# Mutating a minibinder against a DUF91 domain-containing protein

The target is a DUF91 domain-containing protein from Thermoprotei, possibly a single domain of it: MLIETDRAVYVVEVKVKPRHEDMGRLLSKADVVAGHYPGLRVVPILTGVLIGADVRKYAELKGVEVYSY

The starting design is a 94-residue minibinder: HGRLPKIVLDADFSDPLIRAIATLTVIRILEKESPGSVRILSNTRDGLILEFRDRETGDVYALLVDFRRRQPIAAPVRVPDGADPEAEVLRVAQ

Co-folded model of the target and the binder:
């Protein structure tokens, strides 16, 4: 899901239980999106309900915001 | 790109839990970007309807996010003075 605002483009991965492969997909998509929106900040966001500690640490390492519900 | 948000749905969000996560995330992002500029008008099986107010012009916009569809872009629709925002966006979306 993409959310374009005048301040940034948010690249959002929506999963119930995100896994490392969801992080890989999110990061790859963010790189593609950055090429299409030069001059805008691209913000990758991982969202879910059951986000494990290992996936959270990987997101932190890669600078990906985590929204847990 | 511009003053008003645009939403691109690139997957099927029809599952109720996935839709709930997506809805909460949209609202959280838009409120962070511009506190007080967005309201939920309705959130039904047919979609999420949001209202946006342009603070510079006072113009009112409505947005329908239909989570049942893979859509290219959900773009805001300007609401004429005296019009019902929900009715206006549903009319344009037909």
């Amino acid at each position: 899901m993409l959310i374009e605002t005048d301040r940034a483009v948010y690249v959002v991965e929506v999963k119930v239980k995100p896994r490392h492969e969801d992080m890989g997909r999110l990061l790859s998509k963010a790189d593609v999106v950055a090429g299409h929106y030069p001059g805008l900040r691209v913000v990758p966001i991982l969202t879910g309900v059951l986000i494990g500690a290992d996936v959270r640490k990987y997101a932190e390492l890669k600078g990906v915001e985590v929204y847990s519900y | 790109h511009g003053r008003l948000p645009k939403i691109v749905l690139d997957a099927d969000f029809s599952d109720p839990l996935i839709r709930a996560i997506a809805t909460l995330t949209v609202i959280r992002i838009l409120e962070k970007e511009s506190p007080g500029s967005v309201r939920i008008l309705s959130n039904t099986r047919d979609g999420l309807i949001l209202e946006f107010r342009d603070r510079e012009t006072g113009d009112v916009y409505a947005l329908l996010v239909d989570f049942r569809r893979r859509q290219p872009i959900a773009a805001p629709v300007r609401v004429p003075d005296g019009a019902d925002p929900e009715a206006e966006v549903l009319r344009v979306a037909q």

The site is a largely hydrophobic surface of target strands with charged edges. The binder's first strand pairs with the target backbone, binder Lys6 with target Glu4 and binder Val8 with target Leu2. The binder's first helix lies across target Met1, Ile3, Val12, Val14, Ile45, Thr47, Tyr67 and Tyr69. Salt bridges join binder Asp10, Lys32 and Glu33 to target Lys29, Glu65 and Arg7, respectively.

All structures and outcomes here are a structural model's predictions, plausible but unverified by experiment. Each variant mutates the template, meaning the best binder design so far.

## Variant 1

As a variant of the starting design, Ile7Lys with Val26Tyr is a weaker predicted binder. Both original side chains touch target Met1, and neither replacement does. The strand pairing also slips: binder Lys7 now bonds to the backbone of target Glu4, and binder Leu9 replaces Val8 opposite target Leu2. A charge on the strand's hydrophobic side may encourage that slip. The starting design remains the template.

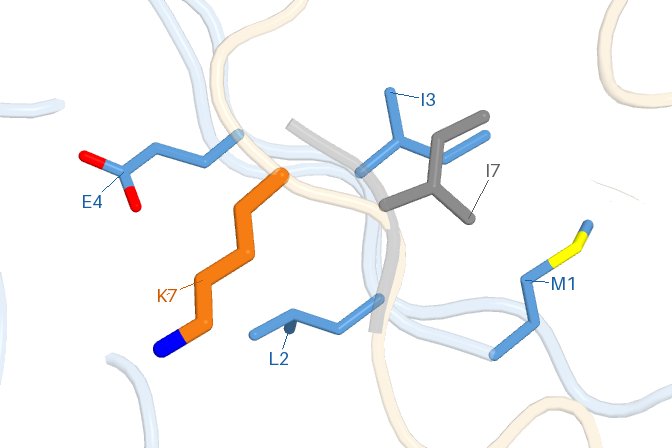
Ile7Lys, with the old side chain gray, the new one orange, and target Met1, Leu2, Ile3 and Glu4 blue. The close-ups each come from a single predicted structure, whose polar contacts are dashed; a bond that most other predictions lack is treated as absent in the text.

## Variant 2

The predicted change in binding for Phe13Leu, Leu24Ile, Lys32Tyr and Glu33Leu is a decrease. The binder helix gives up its salt bridges to target Glu65 and Arg7, while the smaller binder Leu13 no longer reaches target Met1 or Val14. Lost charge pairing and lost hydrophobic contact could both contribute. The template stays.

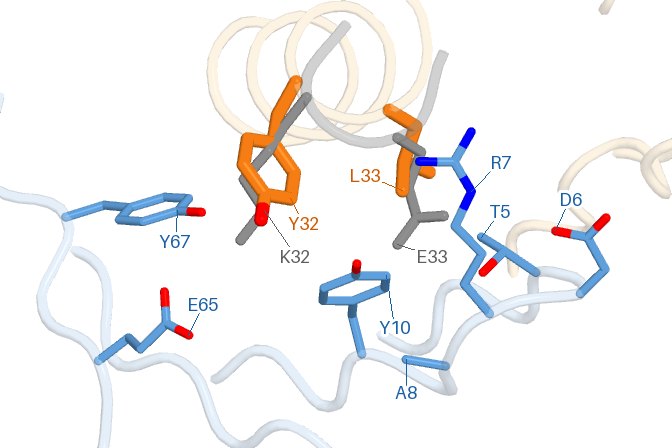
Glu33Leu and Lys32Tyr beside target Thr5, Arg7, Tyr10 and Glu65.

## Variant 3

Phe13Trp, Leu24Phe, Ile29Val and Leu30Trp are expected to weaken binding greatly. Binder Val29, a carbon shorter than isoleucine, loses target Ile45 and Tyr67. The larger rings seem to offer little in return: binder Trp13 only grazes target Met1, binder Trp30 finds no lasting partner, and binder Phe24 meets target Tyr69 as leucine does. None is kept.

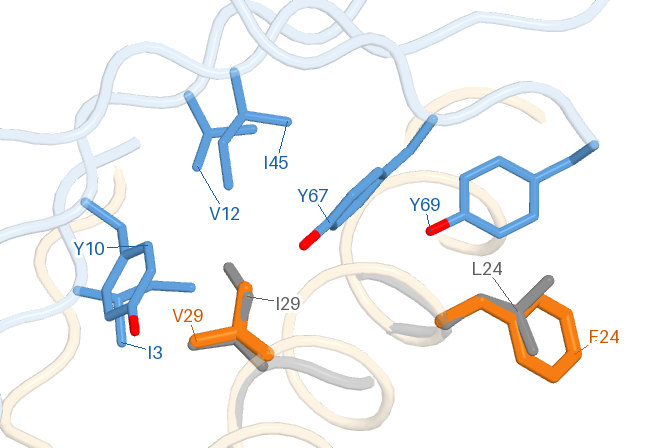
Ile29Val and Leu24Phe with target Ile3, Tyr10, Ile45, Tyr67 and Tyr69.

## Variant 4

With Arg3Ala and Leu30Phe, the design is modelled as about an equally effective binder. Binder Phe30 rests against target Ile3 and Thr5, which leucine only brushes, and binder Ala3 drops a faint contact with target Asp6. However, the binder shifts and its first strand loses backbone bonds to the target, perhaps offsetting the new packing. The template is unchanged.

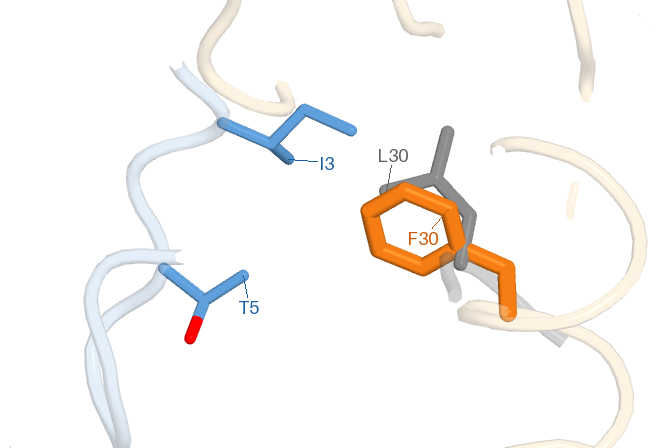
Leu30Phe next to target Ile3 and Thr5.

## Variant 5

For Leu24Arg and Lys32Arg, computed binding increases. Binder Arg24 keeps leucine's contact with target Tyr69. Binder Arg32 preserves the salt bridge to target Glu65 and adds packing against target Tyr10 and a hydrogen bond to target Tyr67. Its broad guanidinium group can serve several partners, which may outweigh the nearby positive charge of target Arg41, although neither mutation is tested alone. Both enter the template.

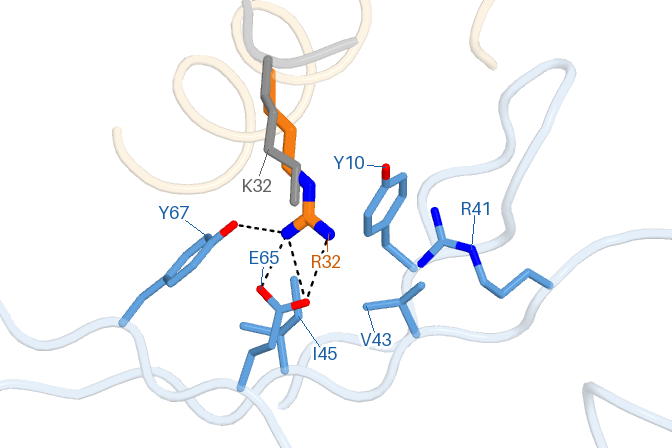
Lys32Arg among target Tyr10, Arg41, Glu65 and Tyr67.

## Variant 6

Lys6Arg, Ile18Val, Ile21Val and Ile29Phe are expected to weaken binding sharply. Binder Val18 retreats from target Val14 to Val16, binder Val21 loses target Val49, and binder Phe29 retains only target Tyr10. Binder Arg6 loses its backbone pairing, and binder Asp10 its polar links. The isoleucines probably fit this surface better than the replacements collectively do, and the template stands.

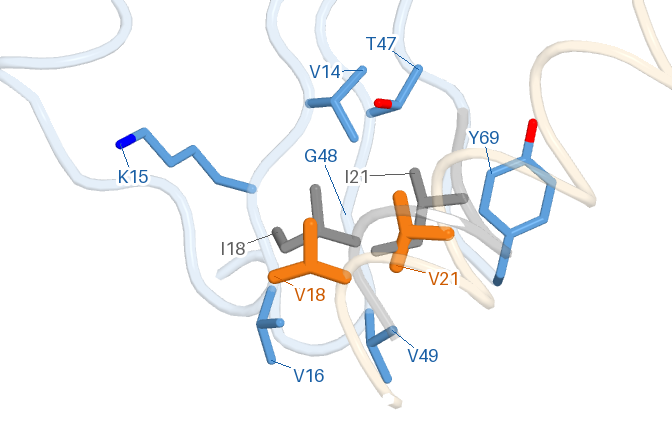
Ile21Val and Ile18Val with target Val14, Lys15, Val16 and Val49.

## Variant 7

The variant carrying Lys6Ala, Ile18Ala, Arg28Lys and Glu33Lys is predicted to bind about as well as the template. Binder Lys33 turns a like-charge encounter with target Asp6 into a salt bridge, while binder Ala18 sheds most of that position's packing. The binder also moves, pairing its strand with target Tyr10 and Val12, so the similar outcome may reflect a different arrangement. Nothing carries forward.

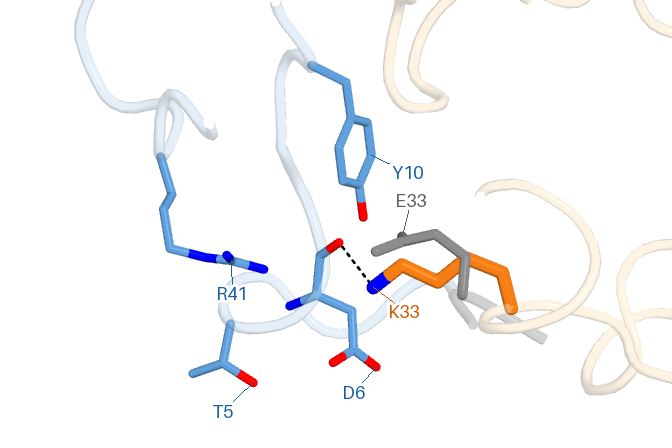
Glu33Lys near target Thr5, Asp6, Tyr10 and Arg41.

## Variant 8

The modelled effect of Arg3His and Thr25Leu is a large decrease in binding. Binder Thr25 sits amid hydrophobic contacts while hydrogen bonding to target Tyr69. Leucine keeps much of the packing but loses that bonding. Binder His3 touches target Glu4 instead of Asp6, the pose moves, and binder Lys6 comes unpaired. A small hydroxyl-bearing side chain may suit the middle of the helix. Both mutations are dropped.

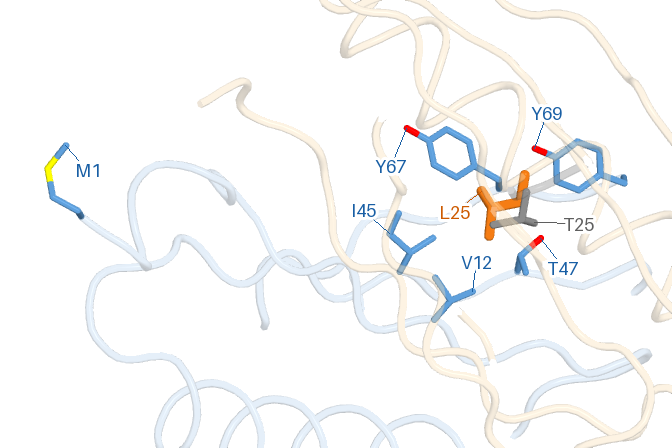
Thr25Leu with target Val12, Ile45, Thr47, Tyr67 and Tyr69.

## Variant 9

Lys6Val, Val8Ile, Leu9Ala and Arg32Met are expected to weaken binding. The strand pairing survives, but binder Ala9 no longer reaches target Met1. Binder Met32 still leans on target Tyr10, yet cannot reproduce arginine's polar links to target Glu65 and Tyr67. Either loss could matter, and the template is retained.

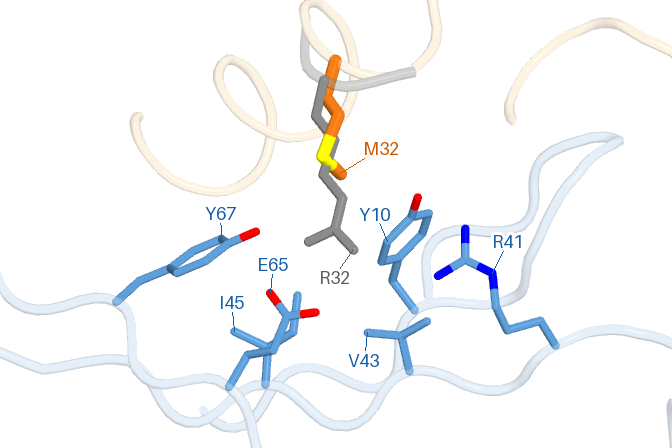
Arg32Met beside target Tyr10, Glu65 and Tyr67.

## Variant 10

With Val8Leu and Arg32Lys, the design is a much weaker predicted binder. Binder Lys32 loses target Tyr10 but keeps the links to target Glu65 and Tyr67. The strand changes more: binder Leu8 leaves target Leu2, binder Lys6 unpairs, and the pose shifts. Beta-branched residues such as valine and isoleucine favor strands more than leucine does, which may explain the disruption. Neither mutation is adopted.

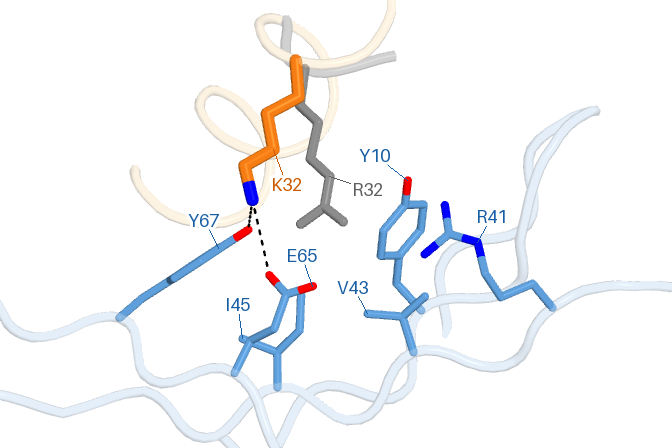
Arg32Lys with target Tyr10, Arg41, Glu65 and Tyr67.

## Variant 11

For Arg3Tyr, Phe13Leu, Arg24Tyr and Arg32Ala, computed binding falls steeply. Binder Ala32 makes none of arginine's contacts, and binder Leu13 and Ile7 lose target Met1. Binder Tyr3 and Tyr24 touch target Thr5 and Tyr69, respectively, apparently too little to compensate. The template stays.

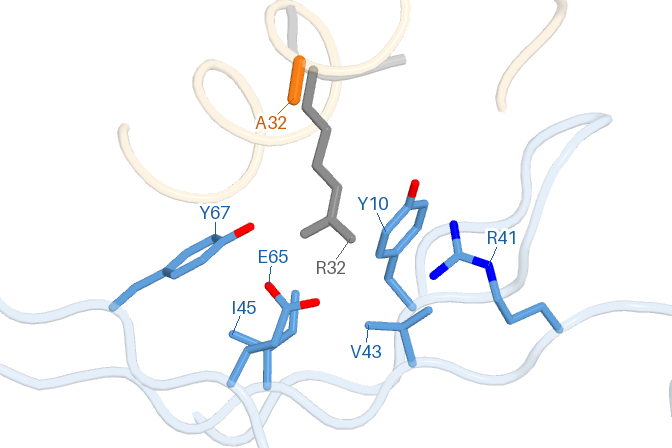
Arg32Ala with target Tyr10, Glu65 and Tyr67.

## Variant 12

His1Tyr, Lys6Arg, Ile7Val and Phe13Leu are expected to weaken binding greatly. Binder Arg6 gains a salt bridge to target Glu4, and binder Val7 keeps target Met1 and Ile3. Against that, binder Leu13 again disengages and binder Ile29 loses target Tyr67. These modest changes do not fully explain so large a drop. None is kept.

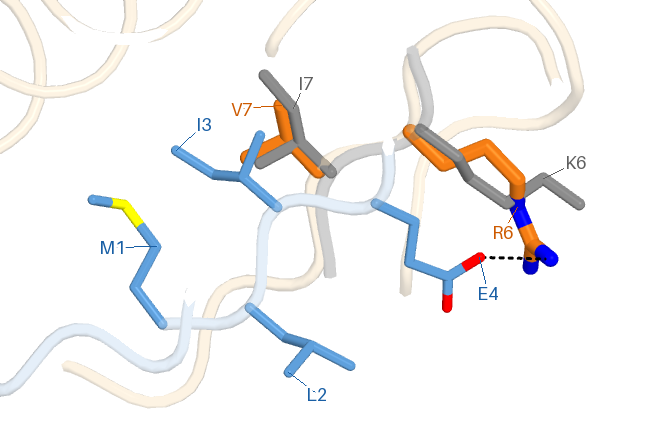
Lys6Arg and Ile7Val alongside target Met1, Leu2, Ile3 and Glu4.

## Variant 13

The variant with Lys6Arg, Val8Ile, Ile21Leu and Asp59Glu is a stronger predicted binder. The strand stays paired, while binder Arg6 adds a salt bridge to target Glu4 and binder Ile8 extends its packing to the same residue. Binder Leu21 loses target Thr47, which now hydrogen bonds to binder Thr25. Binder Glu59 has no stable contact with the target.

A better-secured strand may help, but Lys6Arg and Val8Ile also appear in poorer variants, so the credit belongs to the combination. All four mutations join the template.

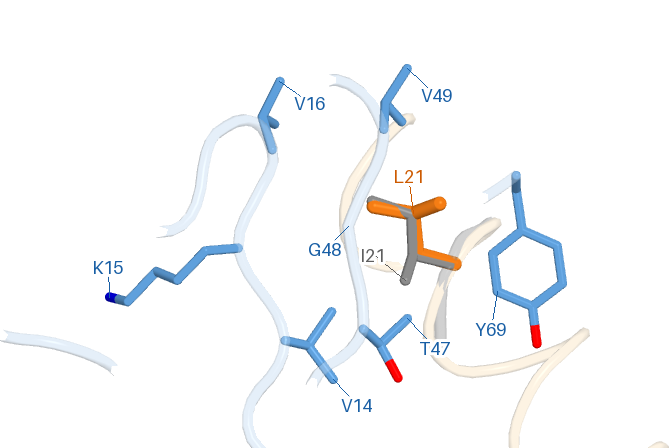
Ile21Leu among target Val14, Thr47, Gly48, Val49 and Tyr69.

## Variant 14

The predicted change in binding for Asp15Ser and Pro35Val is essentially none. Both positions lie in binder loops and make no lasting target contact before or after, which fits the outcome, although binder Glu33 loses its packing against target Arg7. The template is unchanged.

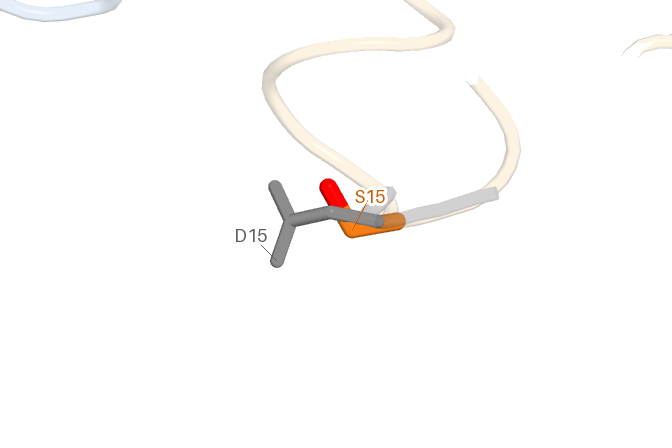
Asp15Ser, with no target residue near enough to draw.

## Variant 15

Gly2Pro and Leu17Glu are expected to leave binding about as it is. Binder Pro2 loses only a glancing contact with target Asp6. In the helix, binder Glu17 touches target Val16 as leucine does, perhaps through the nonpolar part of its side chain. Neither is carried forward.

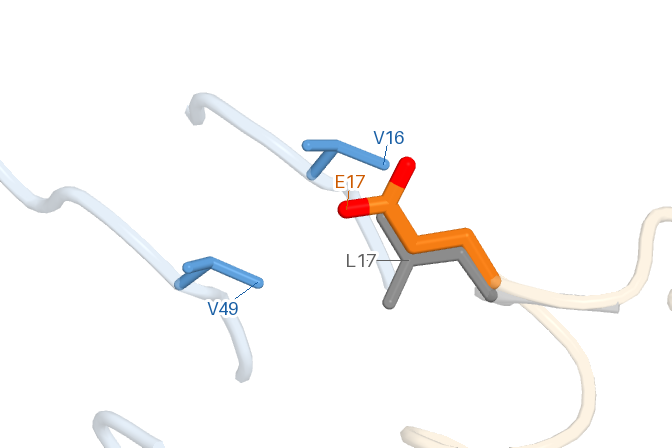
Leu17Glu beside target Val16 and Val49.

## Variant 16

With Arg3Met, Leu4Asn, Ile8Lys and Arg28Tyr, the design is modelled as a far weaker binder. Binder Lys8 still pairs with target Leu2, but target Glu4 loses its packing with that position and its salt bridges to binder Arg3 and Arg6. Binder Tyr28 stays against target Tyr67, while binder Ile29 loses it. Stripping side-chain contacts from target Glu4 is a plausible cause. The template stands.

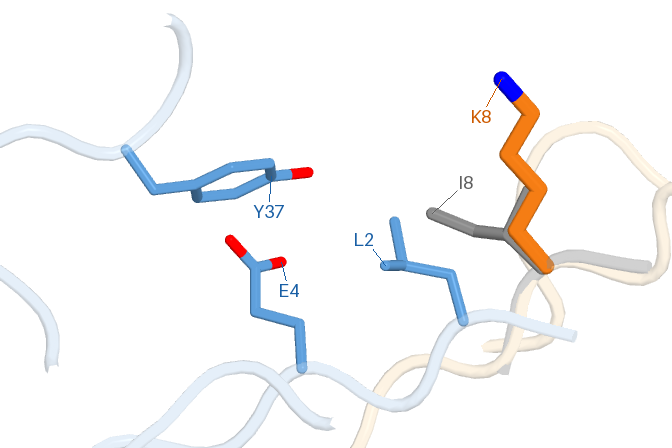
Ile8Lys with target Leu2, Glu4 and Tyr37.

## Variant 17

For Leu17Glu and Asn43Phe, computed binding decreases. Binder Glu17 again keeps target Val16, and position 43, in the binder's second strand, has no lasting target contact as either residue. The contacts leave the decline unexplained. Since Leu17Glu is tolerated alongside Gly2Pro, an indirect effect of Asn43Phe is possible. Neither is kept.

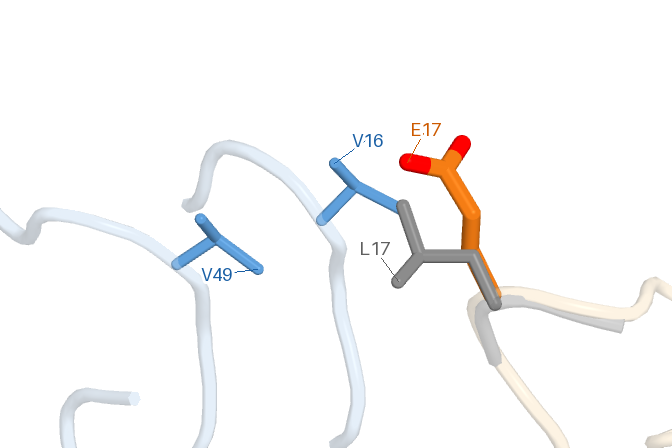
Leu17Glu with target Val16 and Val49.

## What this target wants from a binder

The best design is variant 13, which carries Lys6Arg, Val8Ile, Ile21Leu, Leu24Arg, Lys32Arg and Asp59Glu. It has a confidently modelled interface and is predicted to bind far better than the starting design.

Its sequence is: HGRLPRIILDADFSDPLIRALATRTVIRILERESPGSVRILSNTRDGLILEFRDRETGEVYALLVDFRRRQPIAAPVRVPDGADPEAEVLRVAQ

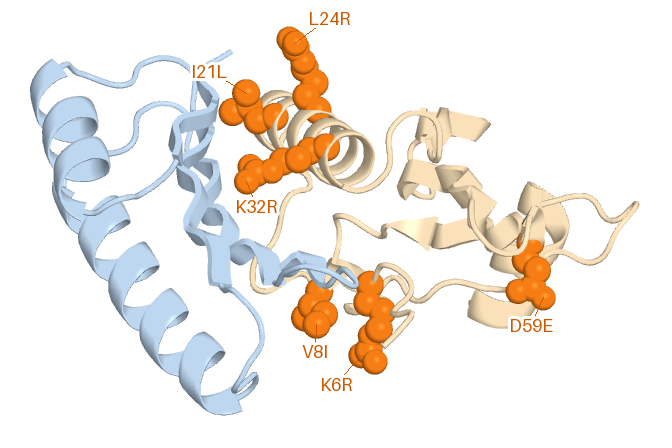
The final complex, with the target pale blue, the binder pale orange and the side chains that differ from the start as orange spheres.

The predictions favor a binder strand paired with target Leu2 and Glu4. In the best design, binder Arg6 complements the glutamate's charge, and hydrophobic, beta-branched residues fill binder positions 7 and 8. Just beyond, binder Leu9 and Phe13 cover target Met1, and binder Asp10 pairs with target Lys29.

Along the binder helix, they favor substantial aliphatic side chains at positions 18, 21 and 29, a hydrogen-bonding threonine at 25, and an arginine at 32 that reaches target Tyr10, Glu65 and Tyr67. Binder position 24 keeps its contact with target Tyr69 with every side chain tried, and binder loop positions 2, 15 and 35 appear tolerant.

The predictions disfavor variants with lysine at binder position 7 or 8, leucine at 8 or 25, replacements for binder Phe13 or Ile29, or an uncharged residue at binder position 32. Because every variant combines mutations, each of these preferences remains an inference.